# Edits to a minibinder against a YqcC-like protein

The target is a YqcC-like domain-containing protein from Gammaproteobacteria.

Target sequence: MSDAQQVSVLLEQINQEMVRIDLWQSTSPDKAALESSEPFCCDTLTFAQWLEFILLPKMQMLIDSNMPLPTEFLILPMAEESFKGVAQNTTPLLKLIAELDAQFNATIN

Starting binder sequence: QEEEERIKEILQFIIYLEIYGFTFYIMIALFKKGKVSEKKKKILKKLLKKIIKKMKELIIKIIKN

Predicted structure:
């Protein structure tokens, strides 16, 4: 399996786990949130919303277009902190996120 | 063919901006809450420096075309 195909599999698994534990929204964020004056909607989105509406779709777009994936990528520390207060058991999701980060291993250095 | 390559480079830059822009916001929010360990702060600062370097490389590539 190529690196891009392995990443695509992980993106799908993250999507499915987010749905399973009710962190996935079936509708996009409020139009006002997406039209925020801040760049990249960063003042109005939670980490889970960013995964669903920005990271997963945009990473898949890179794969589908045969474009290079980012070489600098590490989201596990942010995911760990962002999910600390949620009621759901996020351990399987965090494991998938760690596996995704591992595809970009050079970013830690 | 050259036009297609330029469009791909611009699209790549825009997509990377979308992915990386939110990571900056989340890092700032986490640092403000003071819940992030010093080890995690150091790792995230290294990541930020590498992202900035990569985005500069992409911009330079687009400008030269």
């Amino acid at each position: 399996m190529s690196d891009a195909q392995q990443v695509s599999v992980l993106l799908e698994q993250i999507n499915q786990e987010m749905v399973r534990i009710d962190l996935w929204q079936s509708t996009s964020p409020d139009k006002a949130a997406l039209e925020s004056s801040e760049p990249f909607c960063c003042d109005t989105l939670t980490f889970a919303q960013w995964l669903e509406f920005i990271l997963l779709p945009k990473m898949q777009m890179l794969i589908d277009s045969n474009m290079p994936l980012p070489t600098e990528f590490l989201i596990l520390p942010m995911a760990e902190e962002s999910f600390k207060g949620v009621a759901q058991n996020t351990t399987p999701l965090l494991k998938l996120i760690a596996e995704l980060d591992a595809q970009f291993n050079a970013t830690i250095n | 063919q050259e036009e297609e390559e330029r469009i791909k480079e611009i699209l790549q830059f825009i997509i990377y901006l979308e992915i990386y822009g939110f990571t900056f916001y989340i890092m700032i929010a986490l640092f403000k809450k003071g819940k992030v360990s010093e080890k995690k702060k150091k790792i995230l600062k290294k990541l930020l420096k590498k992202i900035i370097k990569k985005m500069k490389e992409l911009i330079i590539k687009i400008i030269k075309n």

All structures and outcomes described here were predicted by computation, and none was measured.

1. The first design made the edit L11P in helix 1 of the binder, where Leu11 lay against the target's Met67. Relative to the template (the best design so far, here the starting binder), L11P weakened the predicted association. The complex could not be modelled with confidence. Proline lacks a backbone amide hydrogen and probably disturbed the helix.

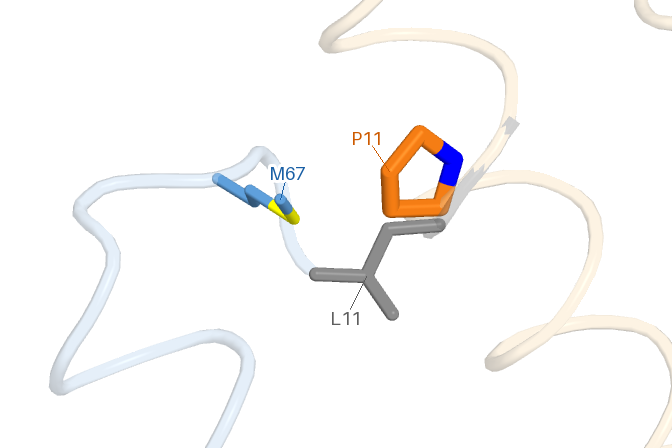
L11P beside Met67, with the old side chain gray, the new one orange and target residues blue. Only one of the repeated predictions is pictured each time, with dashes for its possible hydrogen bonds; the discussion ignores those that don't recur across predictions.

2. G21N/F22G/Y25G altered the middle of helix 1. Gly21 had grazed the target's Phe40, Phe22 had rested on Cys42, Leu45 and Trp50, and Tyr25 on Cys42. The predicted result was an improvement, and this design became the template. Asn21 and Gly25 held no lasting contact and Gly22 only brushed Trp50, but the backbone of binder Ile19 gained a hydrogen bond to that tryptophan. Removing the aromatic rings may have let the helix sit closer, although no single edit could be credited.

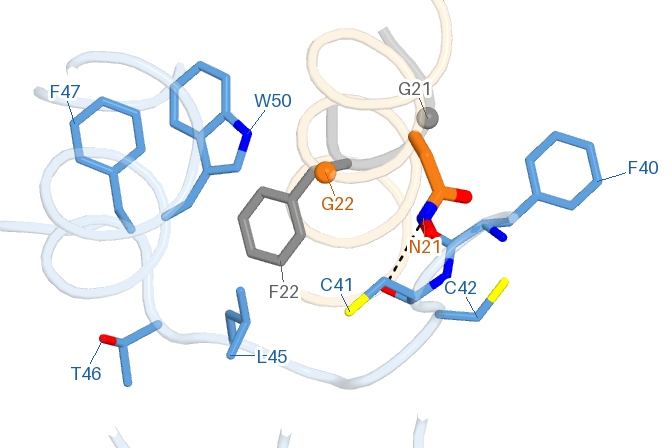
F22G and G21N near the target's Phe40, Cys42, Leu45 and Trp50.

3. K40H lay in helix 2, where Lys40 formed salt bridges with the target's Glu80 and Glu81 but stood near the like charge of Lys84. The edit was predicted to enhance affinity and was carried forward. His40 hydrogen-bonded to both glutamates and also met Pro77. The largely neutral ring probably kept the polar pairing while easing repulsion from Lys84.

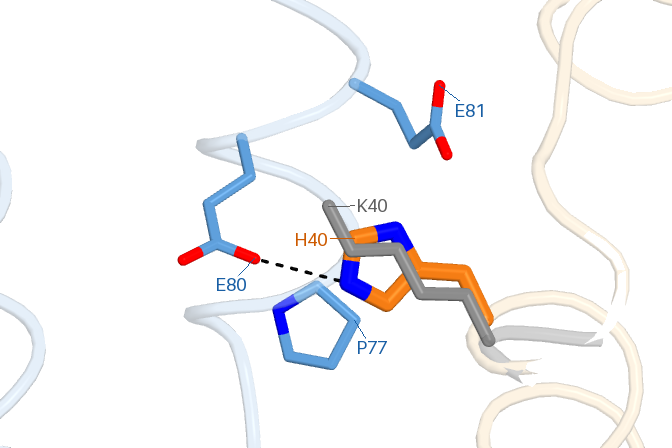
K40H with the target's Pro77, Glu80 and Glu81.

4. L30K replaced a helix 1 leucine that leaned on the target's Met78 and Glu81. The modelled complex was far looser than with the template. Lys30 touched Ser82 instead and formed no salt bridge with Glu81, and binder Ile19 lost its hydrogen bond to Trp50. Nonpolar cover for Met78 appeared to matter more than a positive charge near the glutamate.

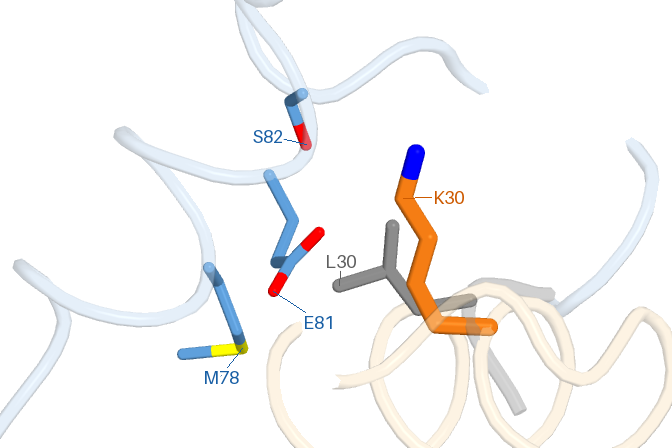
L30K with the target's Met78, Glu81 and Ser82.

5. E18I/G25F/A29V changed helix 1, where Glu18 formed a salt bridge with the target's Lys58, Gly25 skimmed Phe40 and Cys42, and Ala29 touched Cys42. Together the edits weakened the computed association. Ile18 still lay against Lys58 but could not pair with its charge, Phe25 reached Thr46, and Val29 scarcely met Asp43. The lost salt bridge and the added bulk were both plausible causes.

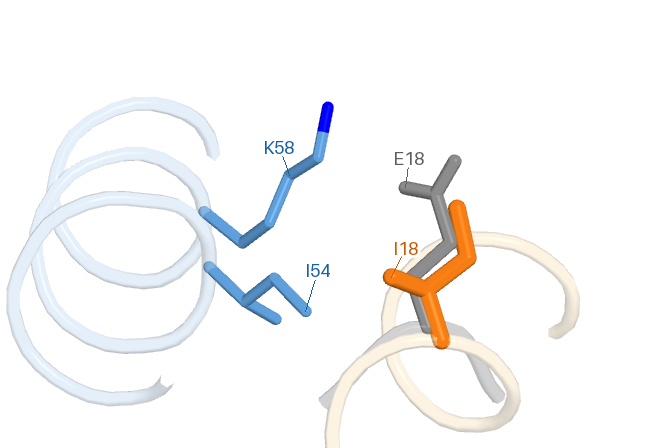
E18I with the target's Ile54 and Lys58.

6. T23A shortened a helix 1 residue that contacted the target's Met78. The prediction amounted to a neutral change, and the template was kept. Ala23 nestled among Trp50, Phe73 and Met78, while binder Tyr20 lost its hydrogen bond to the backbone of target Glu72. The threonine hydroxyl seemed dispensable in these nonpolar surroundings.

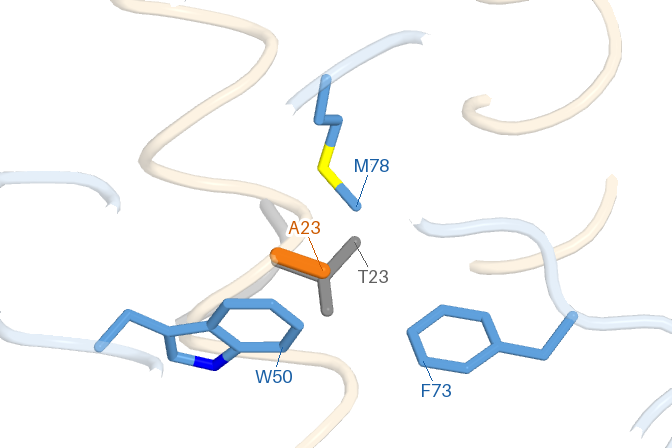
T23A among the target's Trp50, Phe73 and Met78.

7. M27E lay one helical turn further on, where Met27 also rested on the target's Met78. The edit was predicted to reduce affinity sharply, and no reliable binding arrangement emerged. Burying a carboxylate against methionine would strip away its water without offering a partner, which may explain the loss.

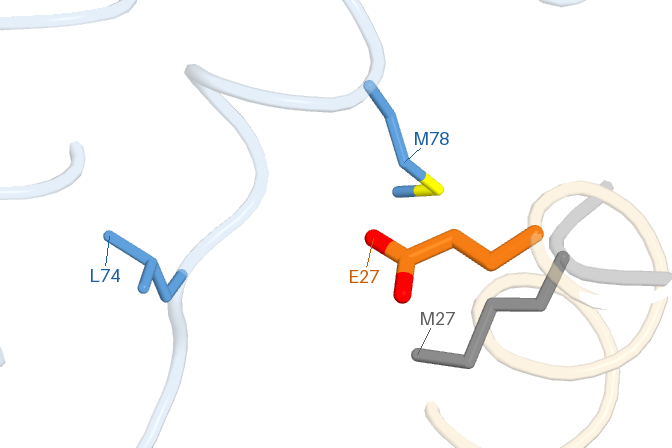
M27E near the target's Leu74 and Met78.

8. G22I/F24M/I43V involved both helices. Gly22 had grazed the target's Leu45 and Trp50, Phe24 had lain against Phe40, and Ile43 had lightly touched Leu74, Pro77 and Ile108. The predicted complex was looser than with the template. Ile22 reached Cys42, Trp50 and Ile54, and Val43 met Pro77, but Met24 found no stable partner and binder Ile19 lost its hydrogen bond to Trp50. Bulk at position 22 may have held the helix away, although the other edits could have contributed.

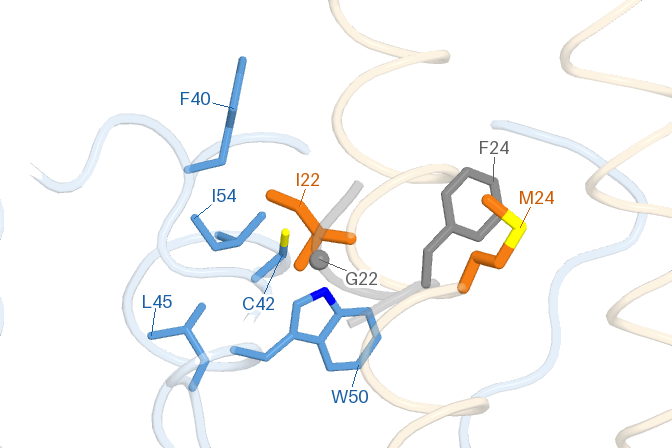
G22I and F24M near the target's Phe40, Cys42, Trp50 and Ile54.

9. L44K changed a helix 2 leucine that covered the target's Pro77 and Met78. Relative to the template, it greatly weakened the modelled association. Lys44 made no sustained contact, and the hydrogen bond from binder Ile19 to Trp50 disappeared. The charged side chain presumably favored water over this hydrophobic patch.

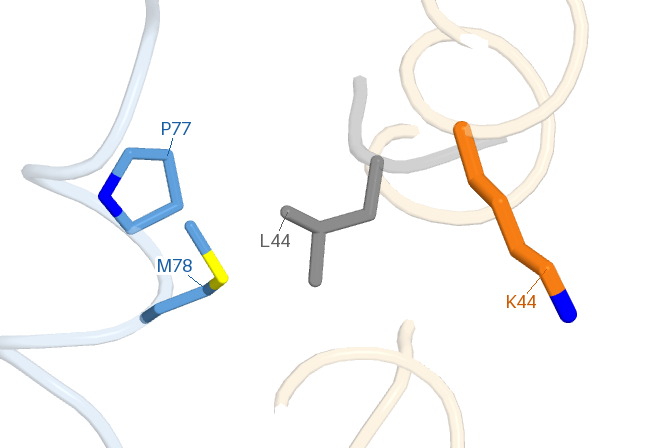
L44K with the target's Pro77 and Met78.

10. I51F enlarged a helix 2 residue that only brushed the target's Glu72. The computed outcome was a setback. Phe51 met the target's Phe73, as did binder Ile19 and Tyr20, but Tyr20 lost its hydrogen bond to the Glu72 backbone. The ring may have crowded this target loop, though the contacts gave no firm explanation, since T23A had lost the same bond without penalty.

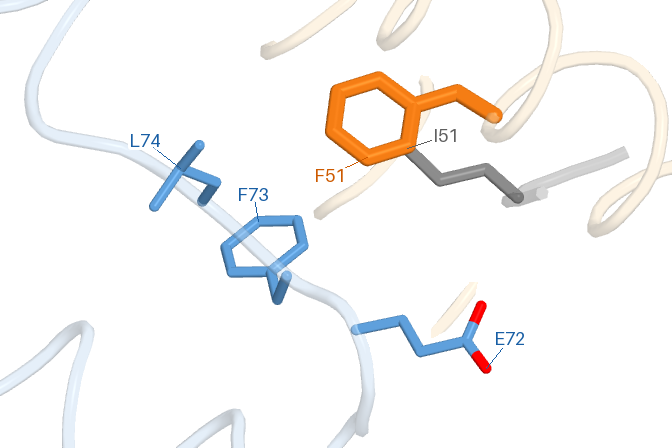
I51F beside the target's Glu72, Phe73 and Leu74.

11. Q12L replaced a helix 1 glutamine lying against the target's Pro68. The edit was predicted to be affinity-neutral and was not retained. Leu12 touched both Met67 and Pro68, while binder Ile15 lost contact with Lys58. The position appeared to accept polar and nonpolar side chains alike.

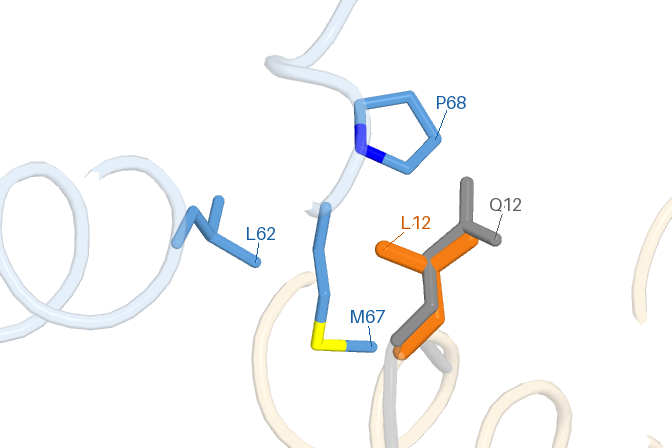
Q12L with the target's Leu62, Met67 and Pro68.

12. I15V trimmed a helix 1 residue seated on the target's Lys58, Met61 and Leu62. The complex was predicted to be about as tight as with the template, which stayed in place. Val15 kept all these partners, suggesting that the smaller branched side chain filled the site adequately.

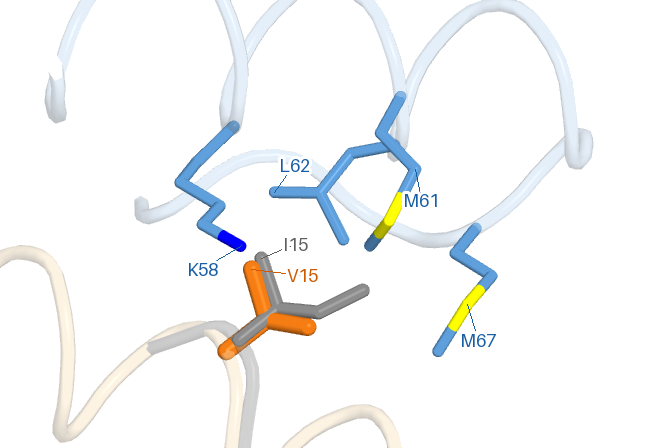
I15V with the target's Lys58, Met61 and Leu62.

13. I19L/F24Y/L44Q spanned both helices. Ile19 had contacted the target's Lys58 and Met59 and bonded through its backbone to Trp50, Phe24 had met Phe40, and Leu44 had covered Pro77 and Met78. The edits severely weakened the predicted association. Leu19 lay against Leu55, Lys58 and Phe73 without the hydrogen bond, Tyr24 stayed on Phe40, and Gln44 only skimmed Leu74, Pro77 and Met78. Given the result for L44K, polarity at position 44 was a likely contributor, though it was not isolated here.

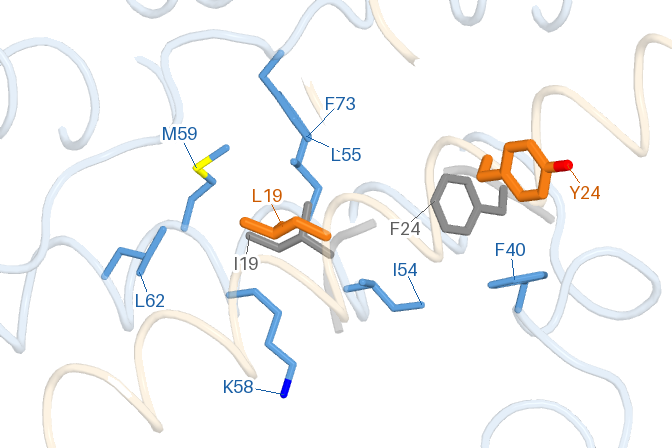
I19L and F24Y near the target's Phe40, Leu55, Lys58 and Phe73.

14. L11M/G22V/I28K lay along helix 1, where Leu11 touched the target's Met67, Gly22 grazed Leu45 and Trp50, and Ile28 rested on Phe40 and Cys42. The prediction was a setback. Met11 retained Met67 and Val22 met Trp50 and Ile54, but Lys28 had no consistent partner, and binder Phe24 lost Phe40. Either crowding at position 22 or the loss of nonpolar contact at 28 could have been responsible.

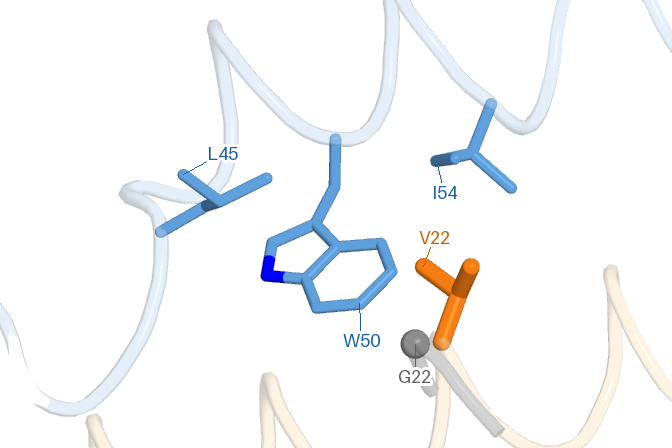
G22V with the target's Leu45, Trp50 and Ile54.

15. L47E introduced a charge into helix 2, where Leu47 contacted the target's Leu74 and Ile108. The edit was computed to enhance affinity, and the design became the template. Glu47 still lay against Leu74 and now hydrogen-bonded to its backbone, while binder Ile19 gained Leu55 and Phe73. An available backbone amide in the target loop probably gave the carboxylate a partner that leucine could not use.

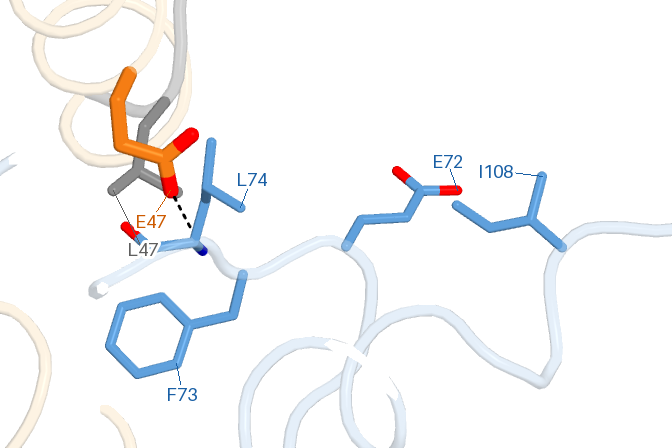
L47E with the target's Glu72, Phe73, Leu74 and Ile108.

16. T23A/M27L/A29R changed helix 1. In this template Thr23 touched the target's Trp50, Phe73 and Met78, Met27 rested on Met78, and Ala29 had no regular partner. The modelled complex was tighter than with the template, and the edits were kept. Ala23 and Leu27 preserved the nonpolar contacts, and Arg29 added a hydrogen bond to the backbone of target Thr44. That bond may have helped, and T23A alone had been neutral in an earlier template, but the individual contributions remained unresolved.

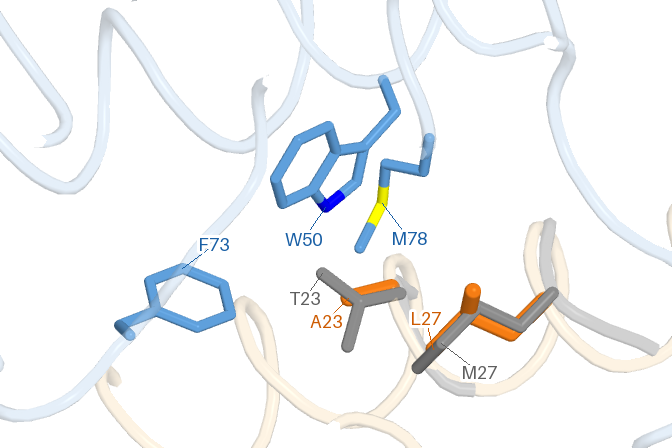
T23A and M27L with the target's Trp50, Phe73 and Met78.

Design 16 was the best overall, combining G21N/F22G/T23A/Y25G/M27L/A29R/K40H/L47E. Its interface was modelled with confidence, and it was predicted to bind far better than the starting binder.

Final binder sequence: QEEEERIKEILQFIIYLEIYNGAFGILIRLFKKGKVSEKHKKILKKELKKIIKKMKELIIKIIKN

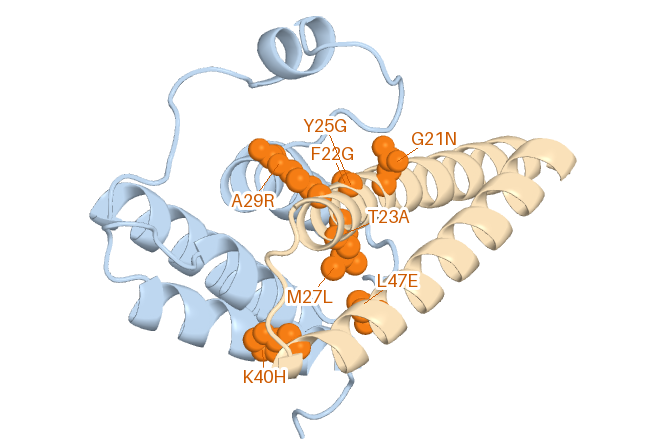
The final complex, with the target pale blue, the binder pale orange and side chains that differ from the start as orange spheres.

Against this target, the predictions favored nonpolar side chains at binder positions 27, 30 and 44, around the target's Pro77 and Met78. A charge at any of these was very costly. Near target Trp50, they favored small residues at binder positions 22 and 25, on the evidence of combined edits only, and accepted alanine or threonine at 23. Further along the interface, binder Leu11, Ile15, Tyr16 and Ile19 covered the target surface from Leu55 to Phe73, with valine tolerated at 15 and leucine at 12.

Polar residues were favored where they had a definite partner: binder His40 with target Glu80 and Glu81, Glu47 with the Leu74 backbone and, less certainly, Glu18 with Lys58 and Arg29 with the Thr44 backbone. The predictions argued against proline at binder position 11, phenylalanine at 51, and any exchange of hydrophobic contact around target Met78 for an unpaired polar group.